An arginine on one of the target's strands, flanked by an aspartate and hydrophobic side chains, offers a binder both a positive charge to pair with and a long stem to pack against. The target is a BolA family transcriptional regulator, and the binder is an antibody Fv. All structures and binding outcomes here are computational estimates, and none has been measured.

Target sequence: MNADTIRELIQSGLPGADVRVLGDDGAHFEAVVIAPQFTGRSLVQRHQQVYACLGERMRAEIHALQLRTLSPEEVHKPS

Starting design: VH: EVQLQQSGTVLARPGASVKMSCEASGYTSNVDIIHWVKQRPGQGLEWIGAILSSGGMKSYIQKFKGKAKLTAVTSTTSVYMELSSLTNEDSAVYYCTLSPFGSEEDYWGQGTLVTVSA VL: EIVLTQSPVTLSVTPGDSVSLSCRASRDVGSRLHWFQQTSHESPRLLIKYASTRLSGIPSRFSGSGSGTDFTLSINSVETEDFGMYFCQQDRGSSYTFGGGTKLEIK

The two are predicted to dock like this:
């Protein structure tokens, strides 16, 4: 599986999100997801939302997916 | 405004290694992704790979696996590319580029010229 | 790997002419096709994002169209500062790729 497929699945499941995915070995990936849906939600809640976008078959094919989940307000905070 | 400042021109011998830098200033985030692009004189553009600005996961196009190594310093907004086993084919300008989250803008460094000669 | 083929390789025109530059993708990239300009020995500049969205500050004589595999950059009434190289780039695939470029030169 590849990074582009993961990006498309997350983007489809979180309309309005800005999603970028790295990984070139078909198995290990890192995704950065900026979504208005994350405002006011815990990291666990955010990760569950992202994971739900991937479906059962895709989760079986991904050996490791690291997530960085931010609300749009959080992108500019760590100055 | 975002600015990408790259390190200076490198003159190198075949077989050597070179390490170049890209420092982002202005709007910066530890979740931004820095991309690297090669351009030989009079030629088109080749994507090399990308790295999160804070380190972590990297992606390379197959041609550059083993040739290029991307690293980042977690306490700054600097990323580095090292090219190994240099040949004449590595003589090029190398750009770093960034498209910040929450922005439609695209930023490019000024380029680092690498010249490999015997 | 998604291959982008640009045509023509070179366009020789007189200022005031209108031109169209073509970019064809080997696979469907949706609208994830972007256009860059490189004049002189400077870094490339993004003109059009997502096939048709002109960036702030880019003159209205530049426009982009297409989706899927066939894309066009149009320049209505070329000005002297427009001469240089134009590249298309896609970010749909797992590796980004650039087209070979079209050189726009004065006749």
């Amino acid at each position: 599986m590849n990074a582009d497929t993961i990006r498309e699945l997350i983007q489809s499941g979180l309309p309005g999100a800005d999603v970028r995915v790295l990984g070139d070995d078909g198995a290990h990936f890192e995704a950065v997801v900026i979504a208005p849906q994350f405002t006011g939600r815990s990291l666990v809640q955010r990760h569950q939302q992202v994971y739900a976008c991937l479906g059962e078959r895709m989760r079986a094919e991904i050996h490791a997916l690291q997530l960085r989940t931010l609300s749009p307000e959080e992108v500019h905070k760590p100055s | 405004e975002v600015q990408l400042q790259q390190s200076g021109t490198v003159l190198a011998r075949p077989g050597a290694s070179v390490k170049m830098s890209c420092e982002a200033s202005g709007y910066t985030s530890n979740v931004d992704i820095i991309h690297w692009v090669k351009q030989r004189p009079g030629q088109g553009l080749e994507w090399i790979g990308a790295i999160l600005s804070s380190g972590g996961m990297k992606s390379y196009i197959q041609k550059f696996k083993g040739k290029a190594k991307l690293t980042a310093v977690t306490s700054t907004t600097s990323v580095y590319m090292e090219l190994s086993s240099l040949t004449n084919e590595d003589s090029a300008v190398y750009y770093c580029t960034l498209s910040p989250f929450g922005s439609e803008e695209d930023y490019w460094g000024q380029g680092t010229l690498v010249t490999v000669s015997a | 790997e998604i291959v982008l083929t640009q045509s023509p390789v070179t366009l020789s025109v007189t200022p005031g002419d209108s031109v169209s530059l073509s970019c064809r993708a080997s696979r469907d990239v949706g609208s994830r096709l972007h256009w860059f300009q490189q004049t002189s020995h400077e870094s490339p500049r993004l003109l059009i994002k997502y096939a048709s969205t002109r960036l702030s500050g880019i003159p209205s004589r530049f426009s982009g169209s297409g989706s899927g595999t066939d894309f066009t950059l149009s320049i209505n009434s070329v000005e002297t500062e427009d001469f240089g190289m134009y590249f298309c780039q896609q970010d749909r695939g797992s590796s980004y790729t650039f087209g070979g470029g079209t050189k726009l030169e004065i006749k």

Numbering is sequential along each chain. Antibody residues are marked heavy-chain or light-chain, and all others belong to the target. Each design builds on the incumbent, the best so far, and is compared with it.

## Design 1

Is binding preserved with heavy-chain S59D/F101Q and light-chain R92H?

Prediction: No, it's greatly reduced, with no reliable pose. In the incumbent, heavy-chain Ser59 hydrogen-bonds to the Gly23 backbone, heavy-chain Phe101 packs against Asp18, Arg20, Val32 and Ile34, and light-chain Arg92 forms salt bridges with Asp4 and Glu8. Disturbing them all leaves no single culprit.

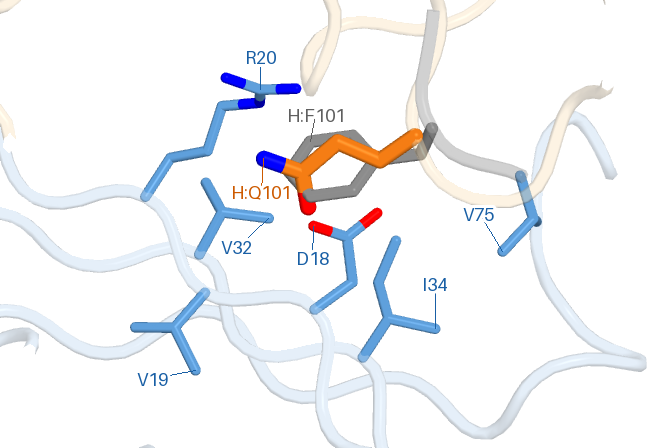
Heavy-chain F101Q near Arg20, Val32 and Ile34, with the old side chain gray, the new one orange and target residues blue. Only one of the repeated predictions is pictured each time, with dashes for its possible hydrogen bonds; the text goes by what most predictions agree on, which may be fewer bonds.

## Design 2

How do heavy-chain N30Y/S59Y/G102A rate for affinity?

Prediction: Strongly negative, most likely. No dependable pose emerges. Heavy-chain Asn30 starts with a backbone hydrogen bond to Arg68, and heavy-chain Gly102 grazes Asp18. Every replacement adds bulk, so crowding is plausible, perhaps beside Gly23.

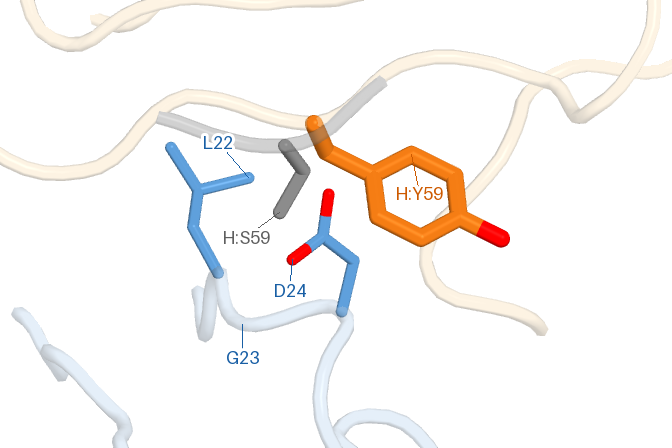
Heavy-chain S59Y beside Leu22, Gly23 and Asp24.

## Design 3

Does binding go down after heavy-chain I51W/F101D?

Prediction: Yes, it goes down. Heavy-chain Trp51 only brushes Leu22, like the isoleucine before it. Heavy-chain Asp101 keeps only the packing on Ile34, and a short, charged side chain probably suits this partly hydrophobic patch poorly. New contacts with target residues 75–77 do not compensate.

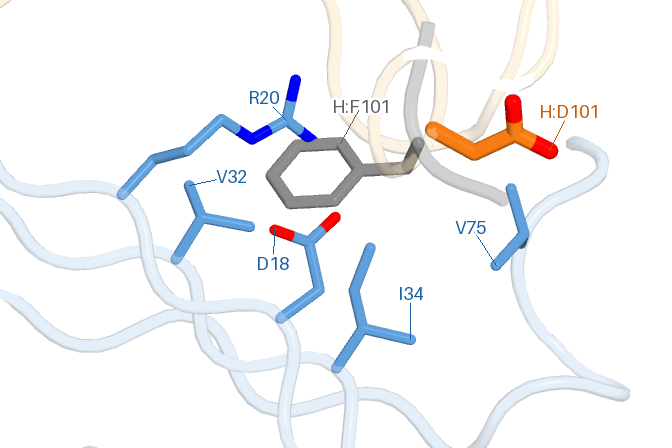
Heavy-chain F101D near Asp18, Val32 and Ile34.

## Design 4

Is binding better after heavy-chain I51G/L52T/S59D and light-chain R32S?

Prediction: No, it's far worse, and the pose is uncertain. Removing light-chain Arg32 could ease repulsion from Arg7. However, heavy-chain Leu52, which packs on Glu30, turns polar, and heavy-chain Asp59 cannot donate serine's hydrogen bond to Gly23.

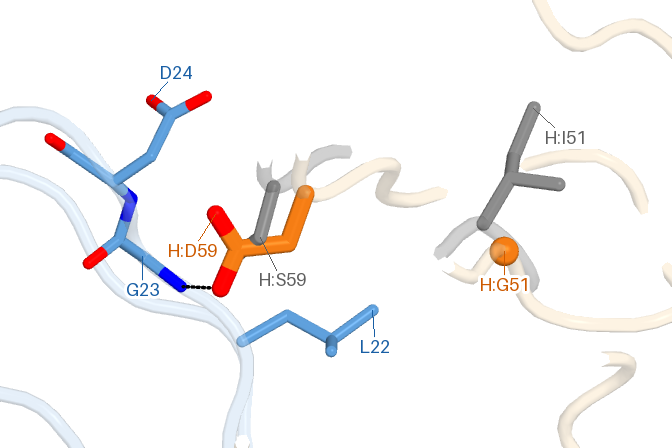
Heavy-chain I51G/S59D near Leu22, Gly23 and Asp24.

## Design 5

Does binding survive heavy-chain I33T/L52A/S59I/F101N?

Prediction: No, it falls sharply, without a credible pose. Heavy-chain Ile33 normally rests on Arg20 and Leu22, and shrinking it along with heavy-chain Leu52 and Phe101 probably strips away much of the packing. Heavy-chain Ser59 is again replaced, though never on its own.

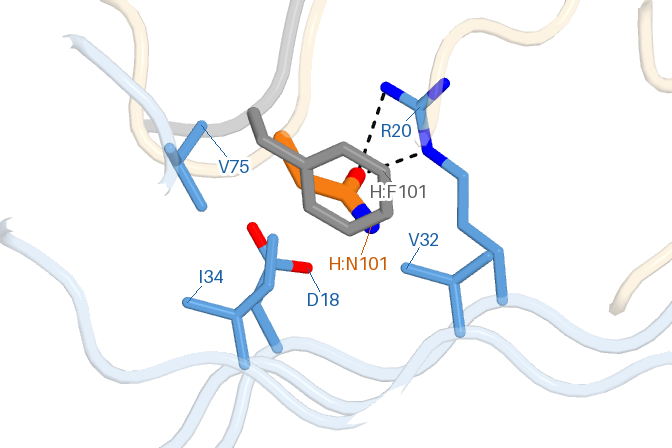
Heavy-chain F101N near Arg20, Val32 and Ile34.

## Design 6

Are heavy-chain S29Y/G55S/F101M positive, negative or null for affinity?

Prediction: Positive, most likely, and this becomes the incumbent. Heavy-chain Tyr29 packs on His76, where serine only grazed Val75, and heavy-chain Ser55 adds a hydrogen bond to Glu30. Flexible, hydrophobic heavy-chain Met101 keeps phenylalanine's partners and also reaches Val19.

Heavy-chain Thr28 and Asn30 gain backbone hydrogen bonds with Lys77 and Val75, respectively, in the target's C-terminal loop. The credit cannot be divided among the replacements.

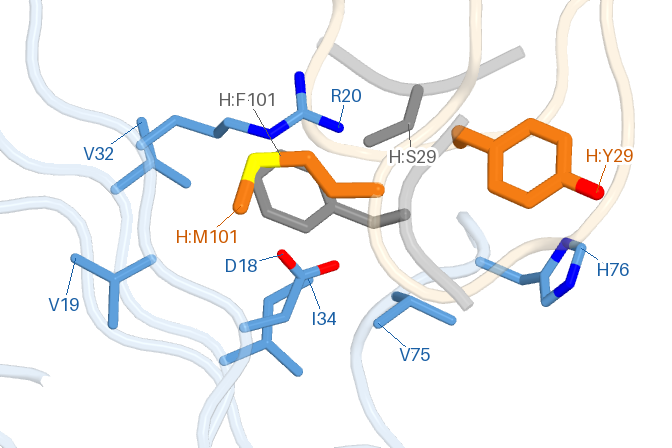
Heavy-chain S29Y/F101M with Val19, Val32, Ile34 and His76.

## Design 7

Does binding drop with heavy-chain T28I/M101F and light-chain S94E?

Prediction: Yes, it drops. Heavy-chain Ile28 packs on Lys77 but loses threonine's hydrogen bonds to His76 and Lys77, and heavy-chain Phe101 lets go of Val19. Light-chain Ser94 hydrogen-bonds to Asp4, whereas glutamate turns to Asn2, possibly repelled by the aspartate.

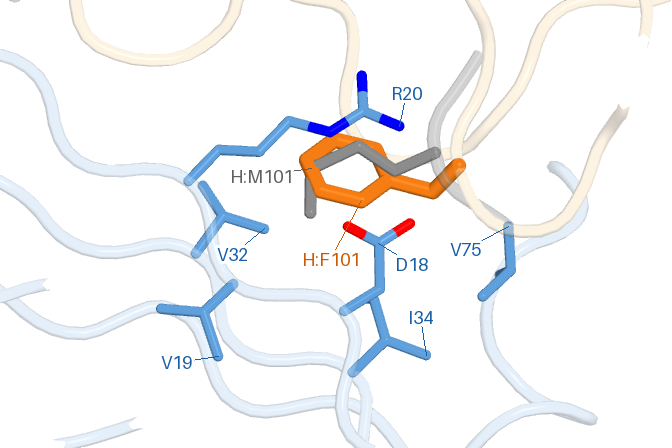
Heavy-chain M101F near Val19, Val32 and Ile34.

## Design 8

Do heavy-chain S55K/K58L improve binding?

Prediction: No, it's much worse. Heavy-chain Lys55 might seem a natural partner for Glu30, but it merely packs there, losing serine's hydrogen bond without forming a salt bridge. Heavy-chain Leu58 gains a backbone hydrogen bond with Gly23, so the contacts leave the size of the decline unexplained.

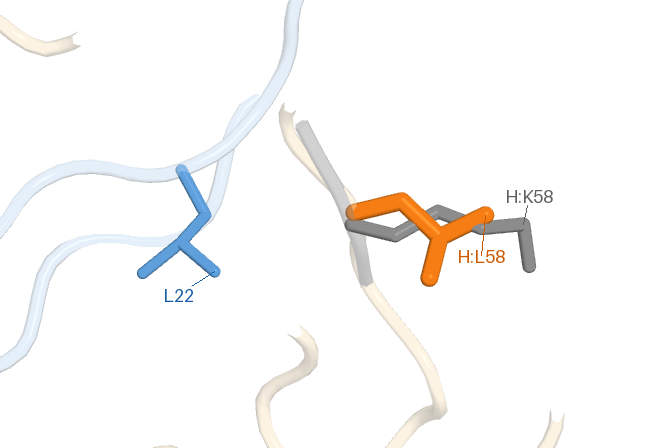
Heavy-chain K58L near Leu22.

## Design 9

Is binding preserved with heavy-chain N30G and light-chain R32F/R92L?

Prediction: No, it's reduced. The light-chain replacements remove positive charges near Arg7 but sacrifice a salt bridge with Glu8. Heavy-chain Gly30 loses asparagine's packing on Leu70 and Lys77 and its hydrogen bonds to Arg68, Glu74 and Val75. Glycine may leave this loop too loose.

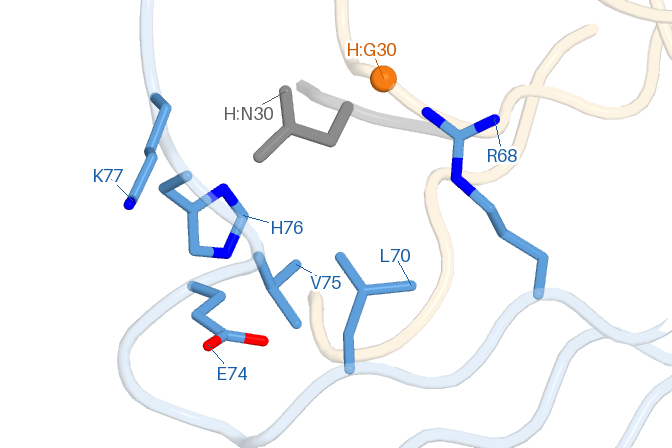
Heavy-chain N30G near Arg68, Leu70, Val75 and Lys77.

## Design 10

What do heavy-chain T28V/I33F/M57Y do for affinity?

Prediction: The effect is very negative, most likely, with no trustworthy pose. Heavy-chain Val28 lacks a hydroxyl for His76. Rigid rings may also fit poorly where heavy-chain Ile33 meets Arg20 and heavy-chain Met57 lies across Leu22, His28, Phe29 and Glu30.

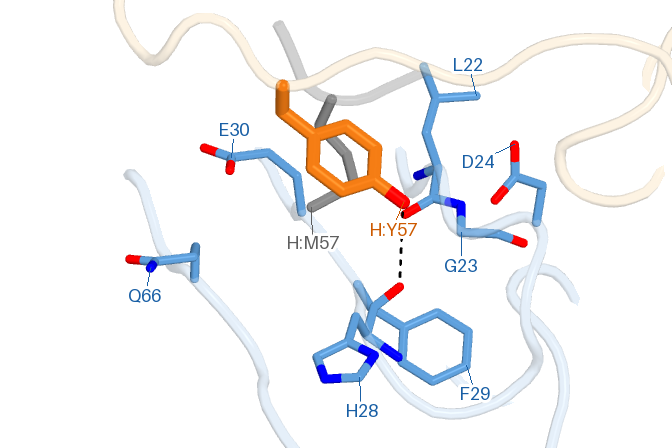
Heavy-chain M57Y near Leu22, His28, Phe29 and Glu30.

## Design 11

Does binding weaken after heavy-chain T28A/Y29W/L52V?

Prediction: Yes, it weakens. Heavy-chain Ala28 keeps the backbone bond with Lys77 but loses the hydrogen bond to His76, which heavy-chain Trp29 now supplies. Heavy-chain Val52 trades Val32 for Leu22, and heavy-chain Val31 slips off Arg68. These exchanges offer no clear cause.

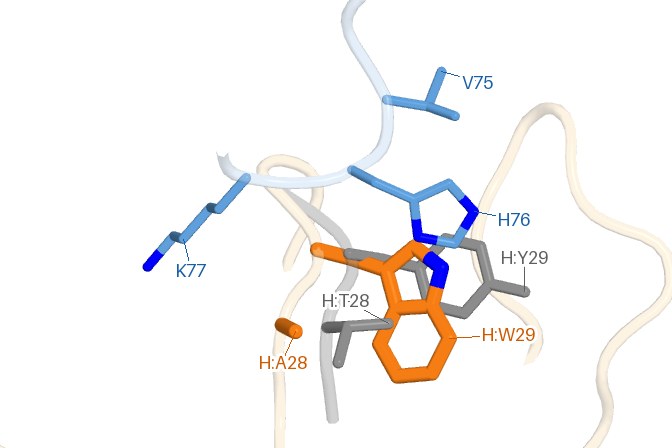
Heavy-chain T28A/Y29W beside Val75, His76 and Lys77.

## Design 12

Is binding better with heavy-chain I33T and light-chain R27K/S94G?

Prediction: No, it's far worse. Heavy-chain Thr33 keeps Leu22 but no longer packs on Arg20. Light-chain Gly94 gives up serine's hydrogen bonds to Asp4, and light-chain Lys27 loses arginine's faint contact there. Backbone bonds to the target's C-terminal loop also disappear, suggesting a wider loosening.

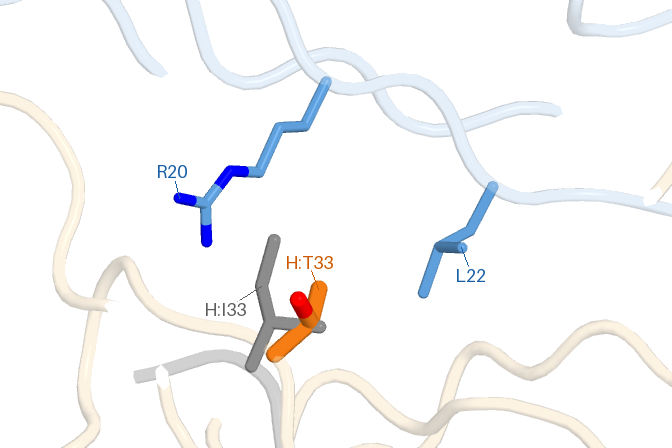
Heavy-chain I33T with Arg20 and Leu22.

## Design 13

Does binding hold up with heavy-chain Y29F/M57L and light-chain S94H/Y96Q?

Prediction: No, it's greatly reduced. Heavy-chain Phe29 still packs on His76, and light-chain His94 still bonds to Asp4. Heavy-chain Leu57 loses His28, while light-chain Gln96 loses tyrosine's hydrogen bond to Arg20. These modest changes do not readily explain so large a fall.

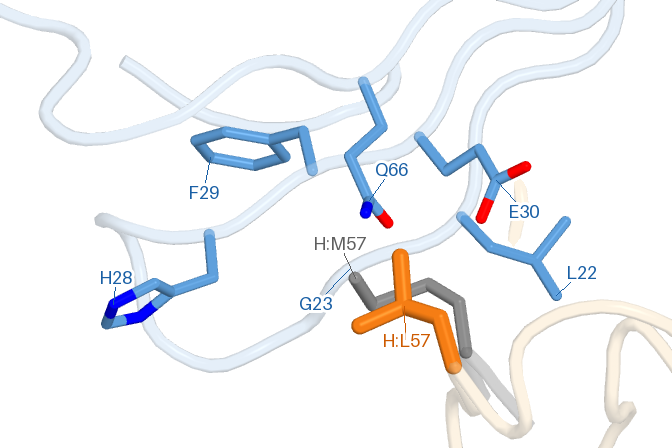
Heavy-chain M57L near Leu22, His28, Phe29 and Glu30.

## Design 14

How do heavy-chain Y29S/M101F and light-chain S94L/Y96R rate for affinity?

Prediction: Null, most likely, so the incumbent stays. The heavy-chain reversions give up His76 and Val19, and light-chain Arg96 makes no lasting contact. Light-chain Leu94 keeps its backbone bond to Asp4 and adds packing on Leu22, which may offset the losses. Evidently none of the replaced side chains is indispensable in this combination.

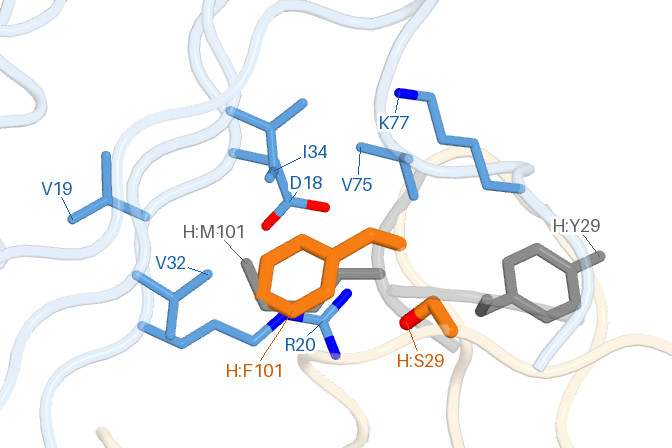
Heavy-chain Y29S/M101F with Val32, Ile34, Val75 and Lys77.

## Design 15

Does binding go down after heavy-chain N30V/K58T/P100L and light-chain G93S?

Prediction: No, it goes up instead, and this design takes over as incumbent. Heavy-chain Val30 gives up asparagine's bond to Glu74 but packs on Leu70, Val75, His76 and Lys77, keeping the backbone bond with Val75. A compact hydrophobic group seems to suit these neighbors.

Light-chain Ser93 adds a hydrogen bond to Asp4, which glycine only skims. Heavy-chain Thr58 touches the target lightly and heavy-chain Leu100 has no steady contact, so any contribution from them is probably indirect.

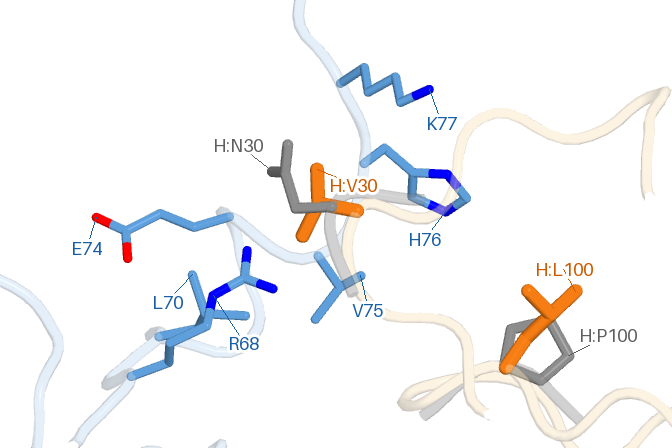
Heavy-chain N30V/P100L with Leu70, Val75, His76 and Lys77.

## Design 16

Is binding better after heavy-chain S53T/S99E?

Prediction: Better, yes, making this the incumbent. Heavy-chain Ser99 offers Arg20 a hydrogen bond, whereas the longer, negatively charged glutamate packs against it and forms a salt bridge. Heavy-chain position 53 makes no steady contact before or after, so the salt bridge is the likelier cause, though it is not tested alone.

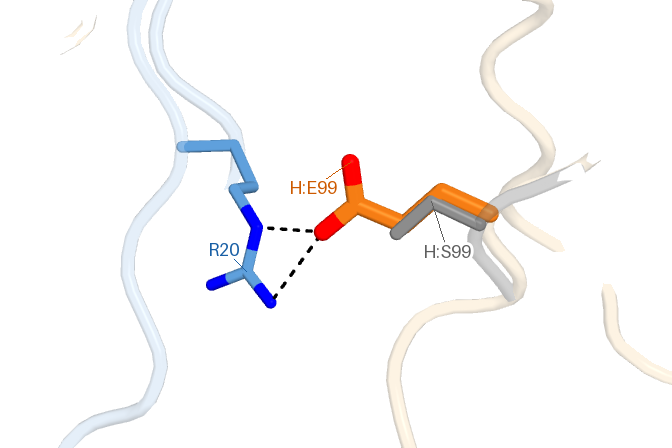
Heavy-chain S99E with Arg20.

## Design 17

Is binding preserved with heavy-chain T58I and light-chain S93R?

Prediction: Yes, essentially preserved, and the incumbent stays. Heavy-chain Ile58 keeps threonine's bond with Gly23, which runs between backbones. Light-chain Arg93 swaps the hydrogen bond to Asp4 for packing there and a salt bridge with Glu8, apparently an even trade.

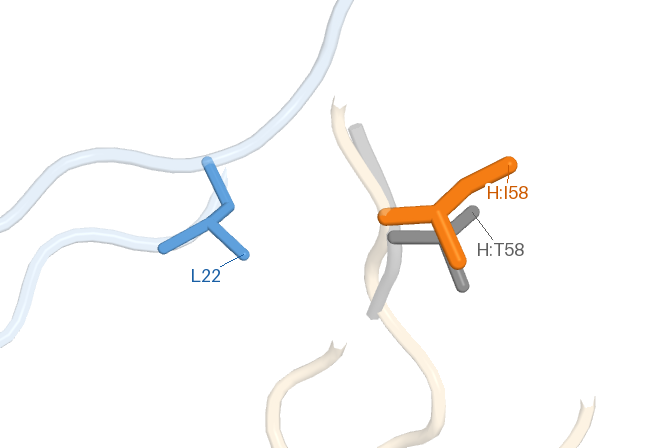
Heavy-chain T58I near Leu22.

## The resulting antibody

Design 16 is the best overall, with a confidently modelled interface and far better predicted binding than the start. It carries heavy-chain S29Y/N30V/S53T/G55S/K58T/S99E/P100L/F101M and light-chain G93S.

Final design: VH: EVQLQQSGTVLARPGASVKMSCEASGYTYVVDIIHWVKQRPGQGLEWIGAILTSSGMTSYIQKFKGKAKLTAVTSTTSVYMELSSLTNEDSAVYYCTLELMGSEEDYWGQGTLVTVSA VL: EIVLTQSPVTLSVTPGDSVSLSCRASRDVGSRLHWFQQTSHESPRLLIKYASTRLSGIPSRFSGSGSGTDFTLSINSVETEDFGMYFCQQDRSSSYTFGGGTKLEIK

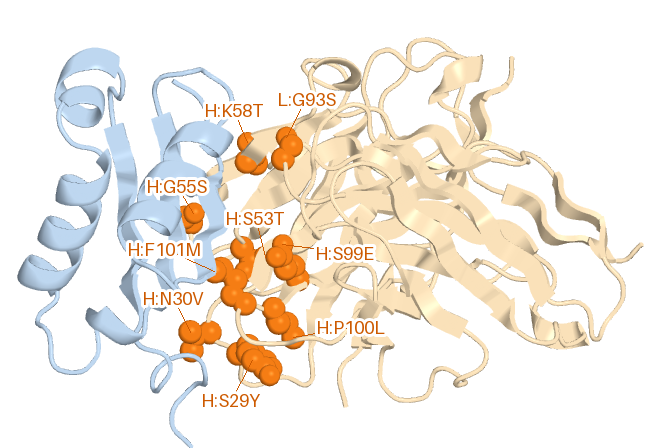
The final complex, with the target pale blue, the binder pale orange and side chains that differ from the start as orange spheres.

## What this target wants

Along the target's strands, the predictions favor hydrophobic packing with well-placed polar partners. Arg20 suits glutamate at heavy-chain 99 and isoleucine at heavy-chain 33. Val32 and Ile34 suit methionine or phenylalanine at heavy-chain 101. Around Leu22 and Glu30, the favored heavy-chain set is Leu52, Met57 and the small hydrogen-bonding Ser55.

At the edges, the predictions favor heavy-chain Thr28 and Val30 against the C-terminal loop, heavy-chain Ser59 beside Gly23, and hydrogen-bonding or positive side chains at light-chain 93, facing Asp4 and Glu8.

They discourage replacing heavy-chain Ser59, putting polar groups at heavy-chain 101, removing the side chain at heavy-chain 30, or forcing rings into heavy-chain 33 and 57. Because every design combines replacements, each of these preferences remains an inference.